Biochemist: A tyrosine on one of the target's helices stands out at this site, with small and greasy side chains close by. The target is a helix-turn-helix domain-containing protein from Myxococcaceae, and the design is a 93-residue minibinder.

Target: MSNENQDAGPANETGPKDERKRAKRTPVPRSELPADVWLVEHVAKFAGKSDGWVYSLVAAGEIPFTKRGGALYFDPETIARWLVGKPVAVTPPKGRGH

Starting binder: NREQLKEILEIFKDMVEYRKDNGENPEDFLEDLKDFVKVASKRLNPRQQKQLARVYKKLLKKFNKLRKKGLTKKDFVEIRDEFLKALERIISQ

Folding the sequences together gives this model.
Amino acid sequence: MSNENQDAGPANETGPKDERKRAKRTPVPRSELPADVWLVEHVAKFAGKSDGWVYSLVAAGEIPFTKRGGALYFDPETIARWLVGKPVAVTPPKGRGH
Amino acid sequence: NREQLKEILEIFKDMVEYRKDNGENPEDFLEDLKDFVKVASKRLNPRQQKQLARVYKKLLKKFNKLRKKGLTKKDFVEIRDEFLKALERIISQ
Repeated sequence: MSNENQDAGPANETGPKDERKRAKRTPVPRSELPADVWLVEHVAKFAGKSDGWVYSLVAAGEIPFTKRGGALYFDPETIARWLVGKPVAVTPPKGRGH
Repeated sequence: NREQLKEILEIFKDMVEYRKDNGENPEDFLEDLKDFVKVASKRLNPRQQKQLARVYKKLLKKFNKLRKKGLTKKDFVEIRDEFLKALERIISQ
């Protein structure tokens, strides 16, 4: 019977709020981002995506990152190569204590 | 496996903590939650997958209902924290 109620999207936006959010994320040039080390927000800006998109890729093990002191760090050159499909080293699986 | 699931949970918590300090958009949270559920589901056994799907579906219904009434920050925080607790329970089972 009913089947469409798995709608992941909240349909039915009702107004000016949608216009306020209409502008989508536009990739930010690397020259406008920190030169040496990126945080999640910089990766998101560079790719024209949300911070959540980055976090999901980290959780999936699908983006190069380093985690230190509970914070996520990214190398700008590595991310630039990764985004266009060039070979990059990936972070080893967790479980090593050295 | 279980260690991978714990890492997924830690990354989810990192996102939650980041957004507390940098502005929270409930619509973005919902969209990003979809991706996290998919990532976590790939590491769960079938029983846990059904549990997660049920919790996620319930969250979506509750969120949509409250949004039509004007979702408050308190409402959002309660929904988010309820989901986090459920996810922790499912993963630790």

How do they meet?

Structural biologist: Every structure here is predicted, and every effect is computed from those predictions rather than measured. That tyrosine is target Tyr55. From the binder's first helix, Ile8, Ile11 and Met15 cover target Gly52, Tyr55, Val58 and Ala59, while Tyr18 hydrogen-bonds to target Glu41 and Arg19 pairs with target Asp51. The second helix adds packing from Phe36 and Val39, and a salt bridge from Asp28 to target Arg25. Each mutant of the binder is compared with the reference, the best design so far.

Biochemist: Glu27 has no steady target contact, and Asp35 grazes target Ser56. Any predicted binding benefit from Glu27→Gln with Asp35→Glu?

Structural biologist: No predicted benefit, no harm. The pose shifts, Gln27 brushes target Arg22, and Glu35 still only grazes Ser56. The reference stays.

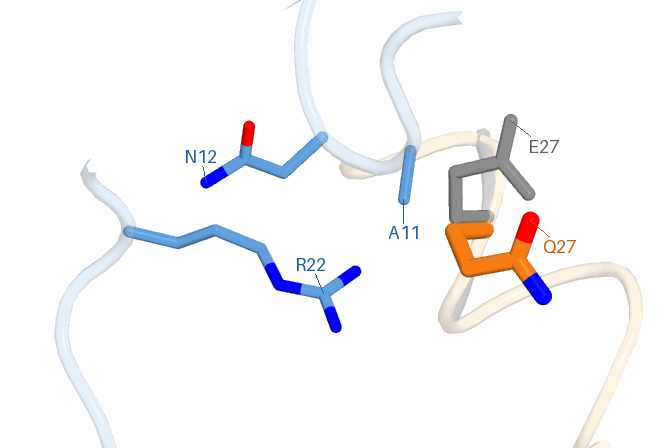
Glu27→Gln near target Ala11, Asn12 and Arg22, with the old binder laid onto the new pose; old side chains are gray, new ones orange and target residues blue. In every panel, a dashed line is a polar contact in that particular model; the discussion ignores those that don't recur across predictions.

Biochemist: Asn25, in a loop, brushes target Lys21, and Lys34 makes no lasting contact. Is weaker binding predicted for Asn25→Tyr with Lys34→Val?

Structural biologist: Yes, far weaker binding is predicted, with no reliable pose. Valine is a poorer helix former than lysine, and the loop may need asparagine, but neither mutation can be singled out.

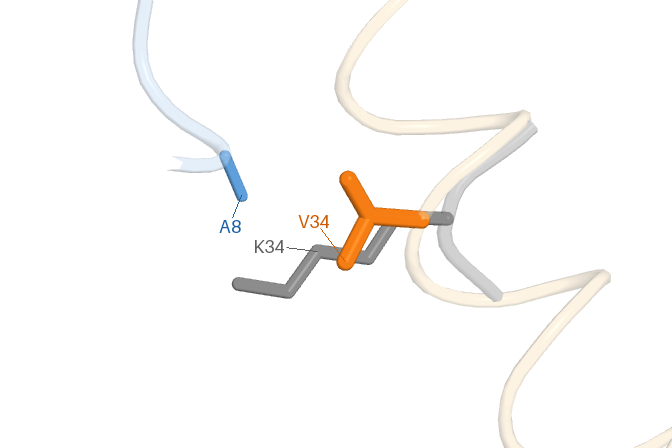
Lys34→Val near target Ala8, with the mutant laid onto the earlier pose.

Biochemist: Glu7, in the first helix, has no steady partner on the target. Does Glu7→Pro improve complementarity?

Structural biologist: No, predicted binding worsens sharply, and the model finds no convincing pose. Proline lacks the backbone hydrogen a helix needs, so it probably distorts the stretch carrying Ile8 and Ile11.

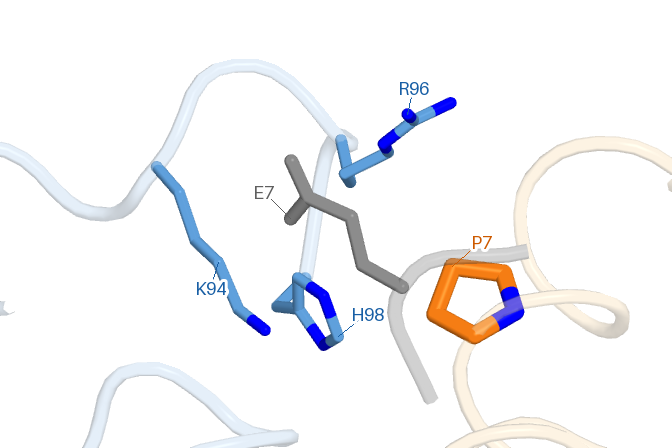
Glu7→Pro with target Lys94, Arg96 and His98.

Biochemist: Tyr56, in the third helix, doesn't engage the target. With Tyr56→Lys, does the binder become less sticky?

Structural biologist: No, it is predicted to become stickier, and this is the new reference. Lys56 makes no steady contact either. The pose shifts, bringing Asp28 near the like-charged target Asp51, so the contacts don't explain the gain.

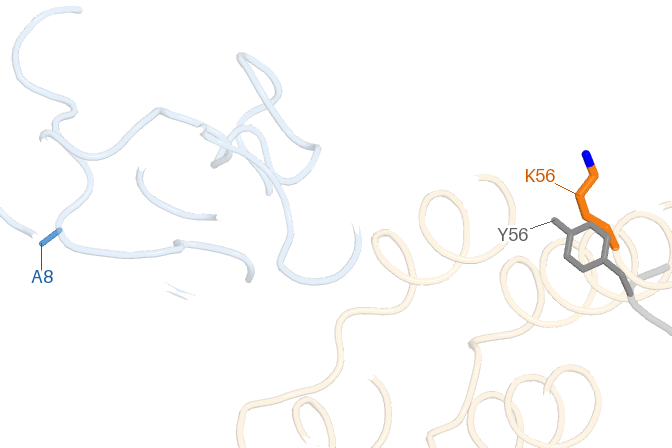
Tyr56→Lys with target Ala8.

Biochemist: Arg19 forms a salt bridge with target Asp51, and Asp35 skims target Ser56. Any benefit from Arg19→Met with Asp35→Ser?

Structural biologist: None; the pair is a large predicted liability. Met19 merely brushes target Gly52, and Ser35 still skims Ser56. Tyr18 gains a hydrogen bond to Asp51, but that apparently cannot compensate. Losing the charge pair is the likely cause, though Ser35 may contribute.

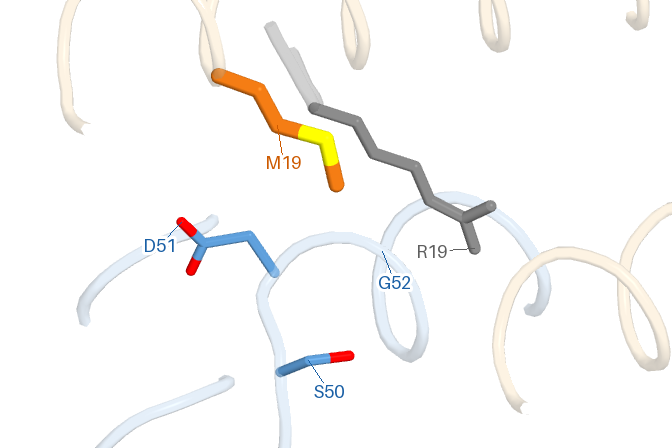
Arg19→Met with target Ser50, Asp51 and Gly52.

Biochemist: Ile11 rests against target Tyr55, Val58 and Ala59. Is poorer binding expected from Ile11→His plus Asp35→Gly, again at that light contact with target Ser56?

Structural biologist: Yes, much poorer binding is expected, and no trustworthy pose emerges. Histidine puts a polar ring on a hydrophobic patch, and glycine tends to loosen helices. Either could be responsible.

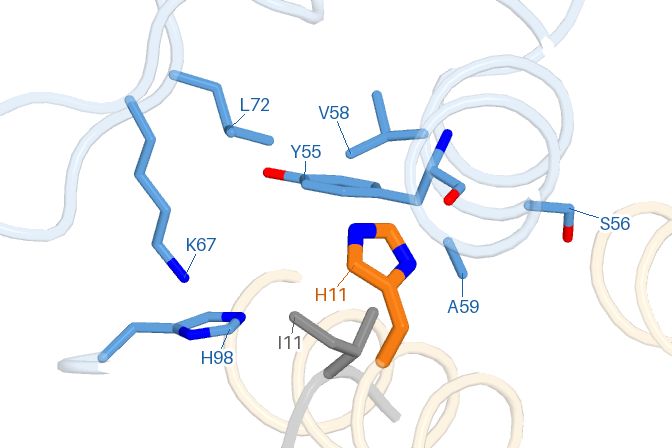
Ile11→His with target Tyr55, Val58, Ala59 and their neighbors.

Biochemist: Neither Glu10 nor Phe12 holds a target contact. Do Glu10→Asp and Phe12→Tyr improve the fit?

Structural biologist: Yes, predicted binding improves, and both enter the reference. Neither new side chain touches the target steadily in this model, so the reason is unclear.

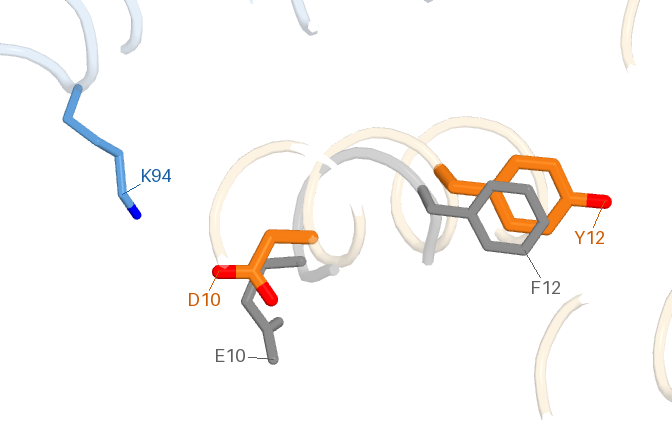
Glu10→Asp and Phe12→Tyr with target Lys94.

Biochemist: Asp28 pairs with target Arg25 but lies near target Asp51, while Asp35 grazes target Trp53 and Ser56. Is the binder less sticky with Asp28→Lys and Asp35→His?

Structural biologist: Yes, far less sticky in the prediction, with no dependable pose. Lysine might suit Asp51, but it would repel Arg25. That plausibly dominates, although His35 comes with it.

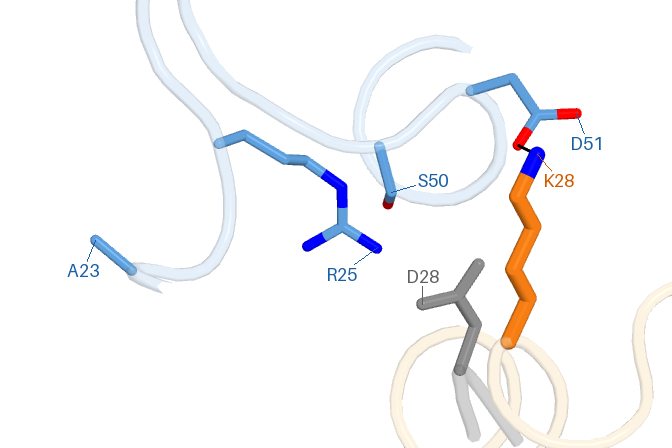
Asp28→Lys with target Ala23, Arg25, Ser50 and Asp51.

Biochemist: Glu7 now brushes target Lys94. Tyr18 hydrogen-bonds to target Glu41 and leans on target Tyr55. Anything gained from Glu7→Leu with Tyr18→Arg?

Structural biologist: No computed gain or loss, so the reference stands. Leu7 just reaches target Val58 and Ala59, and Arg18 forms a salt bridge with Glu41. The charge pair may make up for the lost hydrogen bond and ring packing.

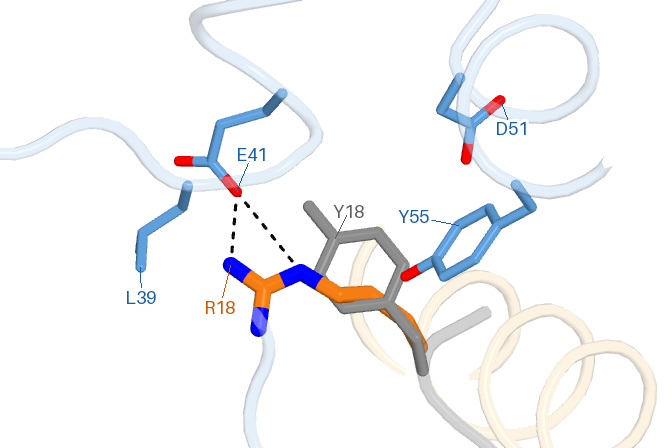
Tyr18→Arg with target Leu39, Glu41, Asp51 and Tyr55.

Biochemist: Would Glu7→Asn, at that same light contact with target Lys94, be expected to weaken binding?

Structural biologist: No, comparable binding is expected, and Glu7 stays. The pose shifts, Asn7 grazes target Ala59, and binder Arg43 hydrogen-bonds to the backbone of target Ala60. Position 7 seems tolerant so long as the helix survives.

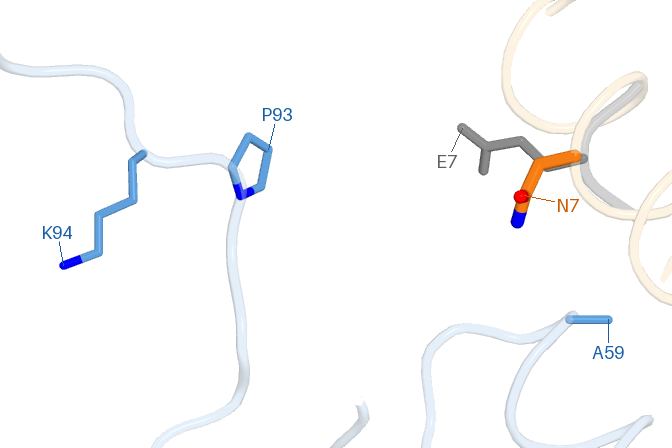
Glu7→Asn with target Ala59, Pro93 and Lys94.

Biochemist: Ile11 sits on target Tyr55, Val58 and Ala59, and Asp32 skims target Ser50, Gly52 and Trp53. Is complementarity better with Ile11→Phe and Asp32→Glu?

Structural biologist: No, modelled binding is far worse. The pose moves: Phe11 keeps Val58 and Ala59 and reaches target Phe65, Lys67 and Leu72, but leaves Tyr55. Glu32 settles against Gly52. Either larger side chain may push the binder out of place, so wider contact need not mean a better fit.

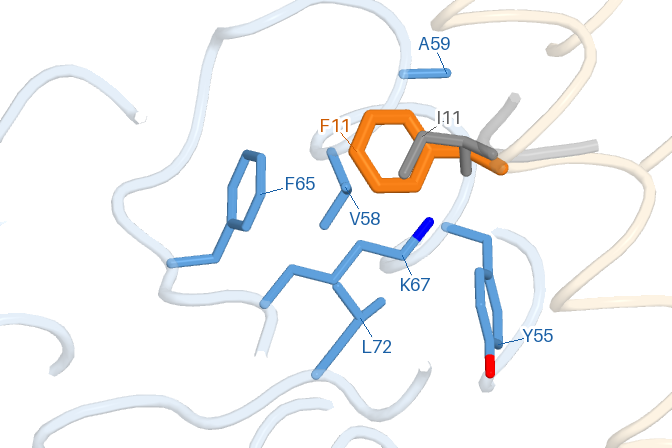
Ile11→Phe with target Tyr55, Val58, Ala59, Phe65, Lys67 and Leu72.

Biochemist: Asp28 still lies between its partner, target Arg25, and the like-charged target Asp51. Does Asp28→Ala alone reduce stickiness?

Structural biologist: Yes, predicted stickiness falls steeply, and the pose becomes uncertain. Here the loss belongs to one mutation. The attraction to Arg25 apparently outweighs any repulsion from Asp51.

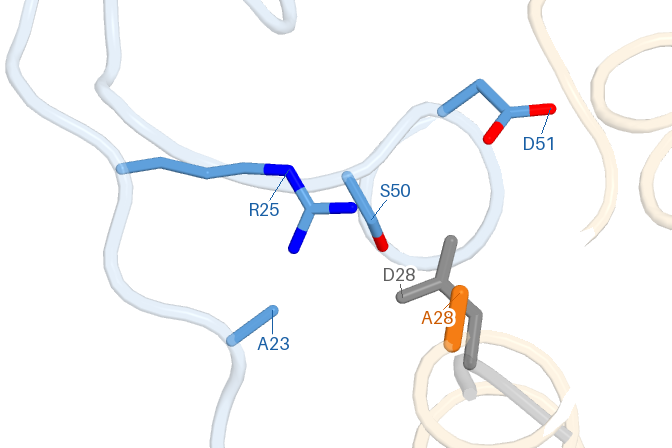
Asp28→Ala with target Ala23, Arg25, Ser50 and Asp51, the mutant laid onto the earlier pose.

Biochemist: Asp14 makes a salt bridge with target Lys67, and Lys58 has no steady contact. Any computed binding benefit from Asp14→Met with Lys58→Arg?

Structural biologist: Yes, a predicted benefit, and both are carried forward. In a shifted pose, Met14 lies against Ala71 and Leu72 on a target strand, while Arg58 remains unengaged. Covering that hydrophobic surface may be worth more than an exposed salt bridge, though the mutations aren't separated.

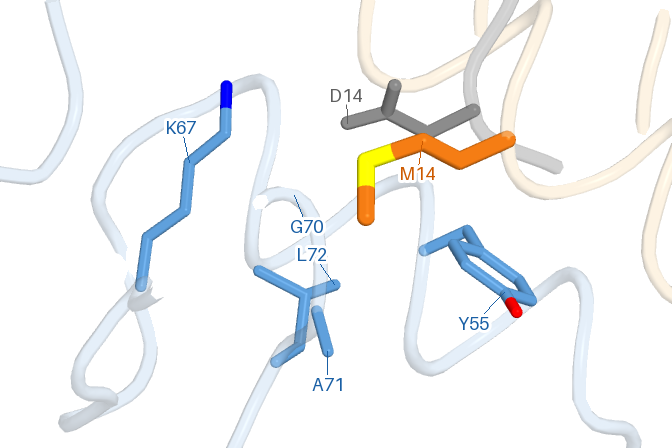
Asp14→Met with target Tyr55, Lys67, Gly70, Ala71 and Leu72.

Biochemist: Lys57 has no contact with the target. Is Lys57→Arg predicted to bind less well than the reference?

Structural biologist: No, about the same is expected. Arg57 keeps the charge and stays clear of the target. Ile11 loses a contact with target Leu72 at no evident cost, and the reference is unchanged.

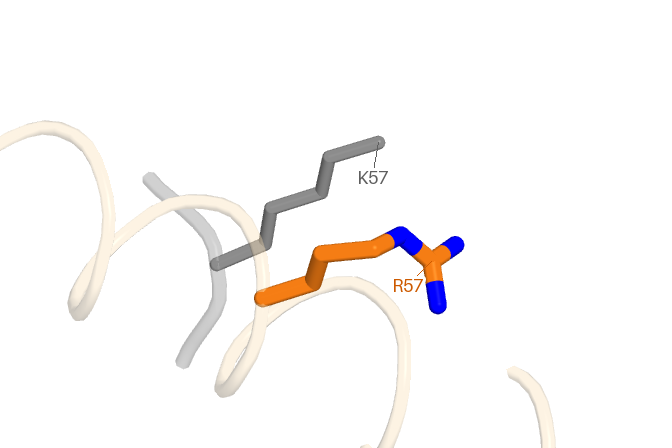
Lys57→Arg, with no target residue close enough to draw.

Biochemist: Lys38, in the second helix, also lacks a steady partner. Does Lys38→Arg improve the interface?

Structural biologist: No, predicted binding is essentially unchanged, so Lys38 stays. The arginine brushes target Ser56 and Glu62, perhaps too lightly to matter.

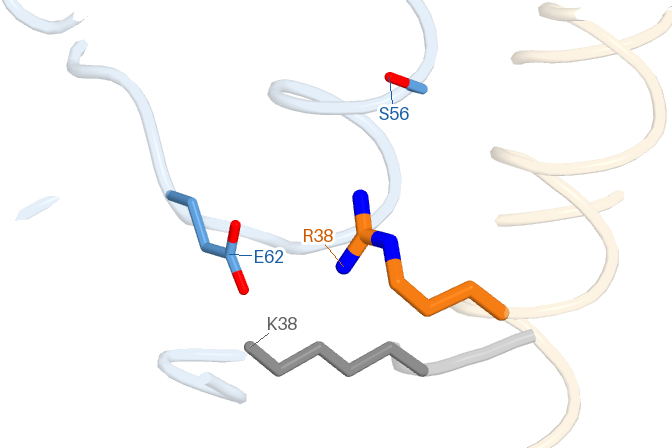
Lys38→Arg with target Ser56 and Glu62.

Biochemist: Asp28 bridges to target Arg25, and Asp32 grazes target Gly52 and Trp53. Do Asp28→Gly and Asp32→His make the binder less sticky?

Structural biologist: Yes, less sticky by the prediction. Gly28 has no steady contact, and His32 rests on Gly52 in a shifted pose. This fits a role for the Arg25 bridge, although the drop is smaller than with alanine and a pose survives without it.

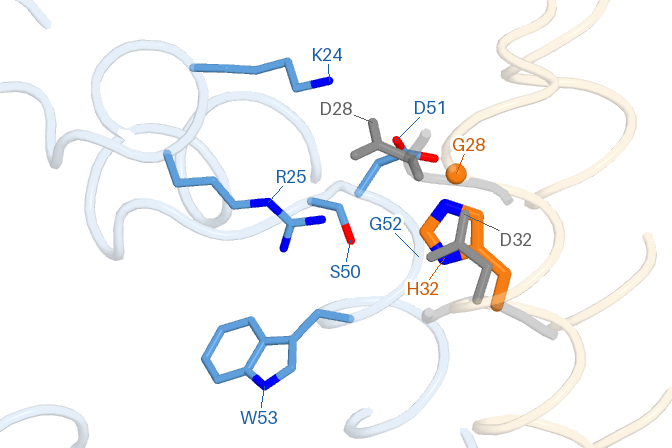
Asp28→Gly and Asp32→His with target Lys24, Arg25 and Ser50 through Trp53.

Biochemist: Phe36 lies against target Tyr55, Ser56 and Ala59, while Leu60 has no target contact. Any benefit from Phe36→Met with Leu60→Lys?

Structural biologist: Yes, a computed benefit, making this the reference. Met36 only skims Ser56, and Lys60 touches nothing steadily. But the pose shifts: Asp35 stops packing against Ser56, while binder Tyr12 now meets Tyr55 and Ser56 and hydrogen-bonds to the serine. Removing the phenyl ring may make room for Tyr12, though Lys60 could also matter.

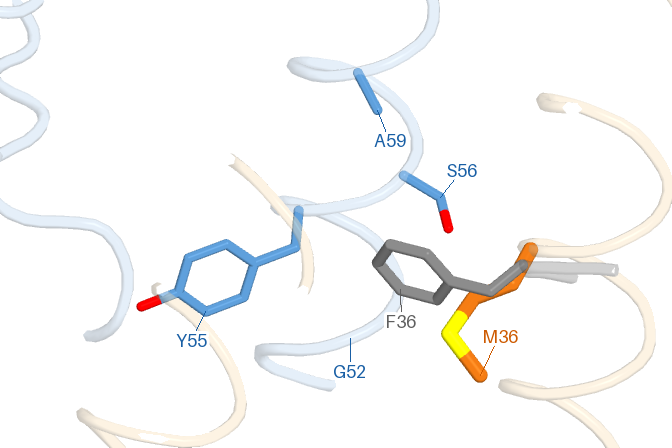
Phe36→Met with target Gly52, Tyr55, Ser56 and Ala59.

Biochemist: Met36 skims target Ser56, and binder Arg67 makes no steady contact. Is Met36→Leu with Arg67→Phe expected to bind less well?

Structural biologist: Yes, weaker binding is predicted. Neither new residue engages the target. As the pose moves, Met14 gains packing against target Lys67, but Tyr12 loses its hold on target Tyr55 and Ser56. Branched leucine may accommodate Tyr12 less well than flexible methionine, although Phe67 can't be excluded.

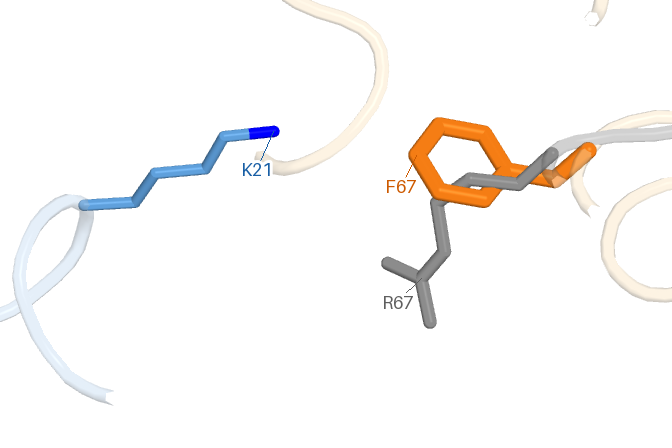
Arg67→Phe with target Lys21.

Biochemist: Which design comes out best overall?

Structural biologist: The one combining Glu10→Asp, Phe12→Tyr, Asp14→Met, Phe36→Met, Tyr56→Lys, Lys58→Arg and Leu60→Lys. It is predicted to bind far better than the start, with a confidently modelled interface.

Final binder: NREQLKEILDIYKMMVEYRKDNGENPEDFLEDLKDMVKVASKRLNPRQQKQLARVKKRLKKKFNKLRKKGLTKKDFVEIRDEFLKALERIISQ

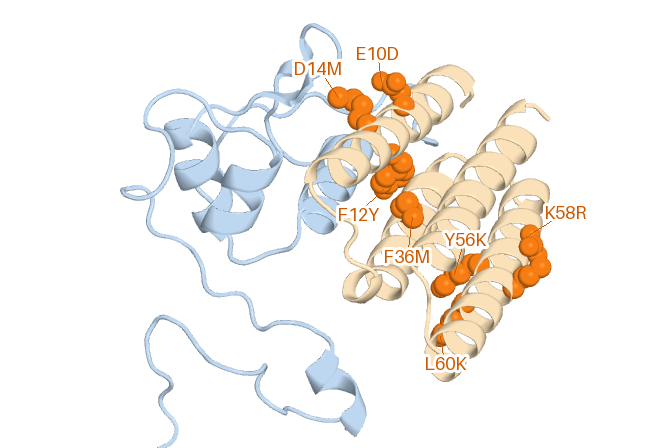
The final complex, with the target pale blue, the binder pale orange and side chains that differ from the start as orange spheres.

Biochemist: So what does this target want from a binder?

Structural biologist: The predictions favor a hydrophobic face over target Tyr55, Val58 and Ala59, supplied by binder Ile8, Ile11 and Met15, with Val39 reaching target Ala60. Met14 extends that face onto target Ala71 and Leu72. Tyr12 offers both a ring and a hydroxyl to target Ser56, in a design with flexible methionine at 36.

Around this core, they favor matched polar partners: an acid at binder position 28 for target Arg25, arginine at 19 for target Asp51, and tyrosine or possibly arginine at 18 for target Glu41. In the final model, binder Glu7 and Asp10 also pair with target Lys67, and binder Lys42 with target Glu62.

They disfavor proline at position 7 and removing the acid at 28. With less certainty, because those mutations come in pairs, they also argue against a polar or bulky ring at 11 and against losing the positive charge at 19.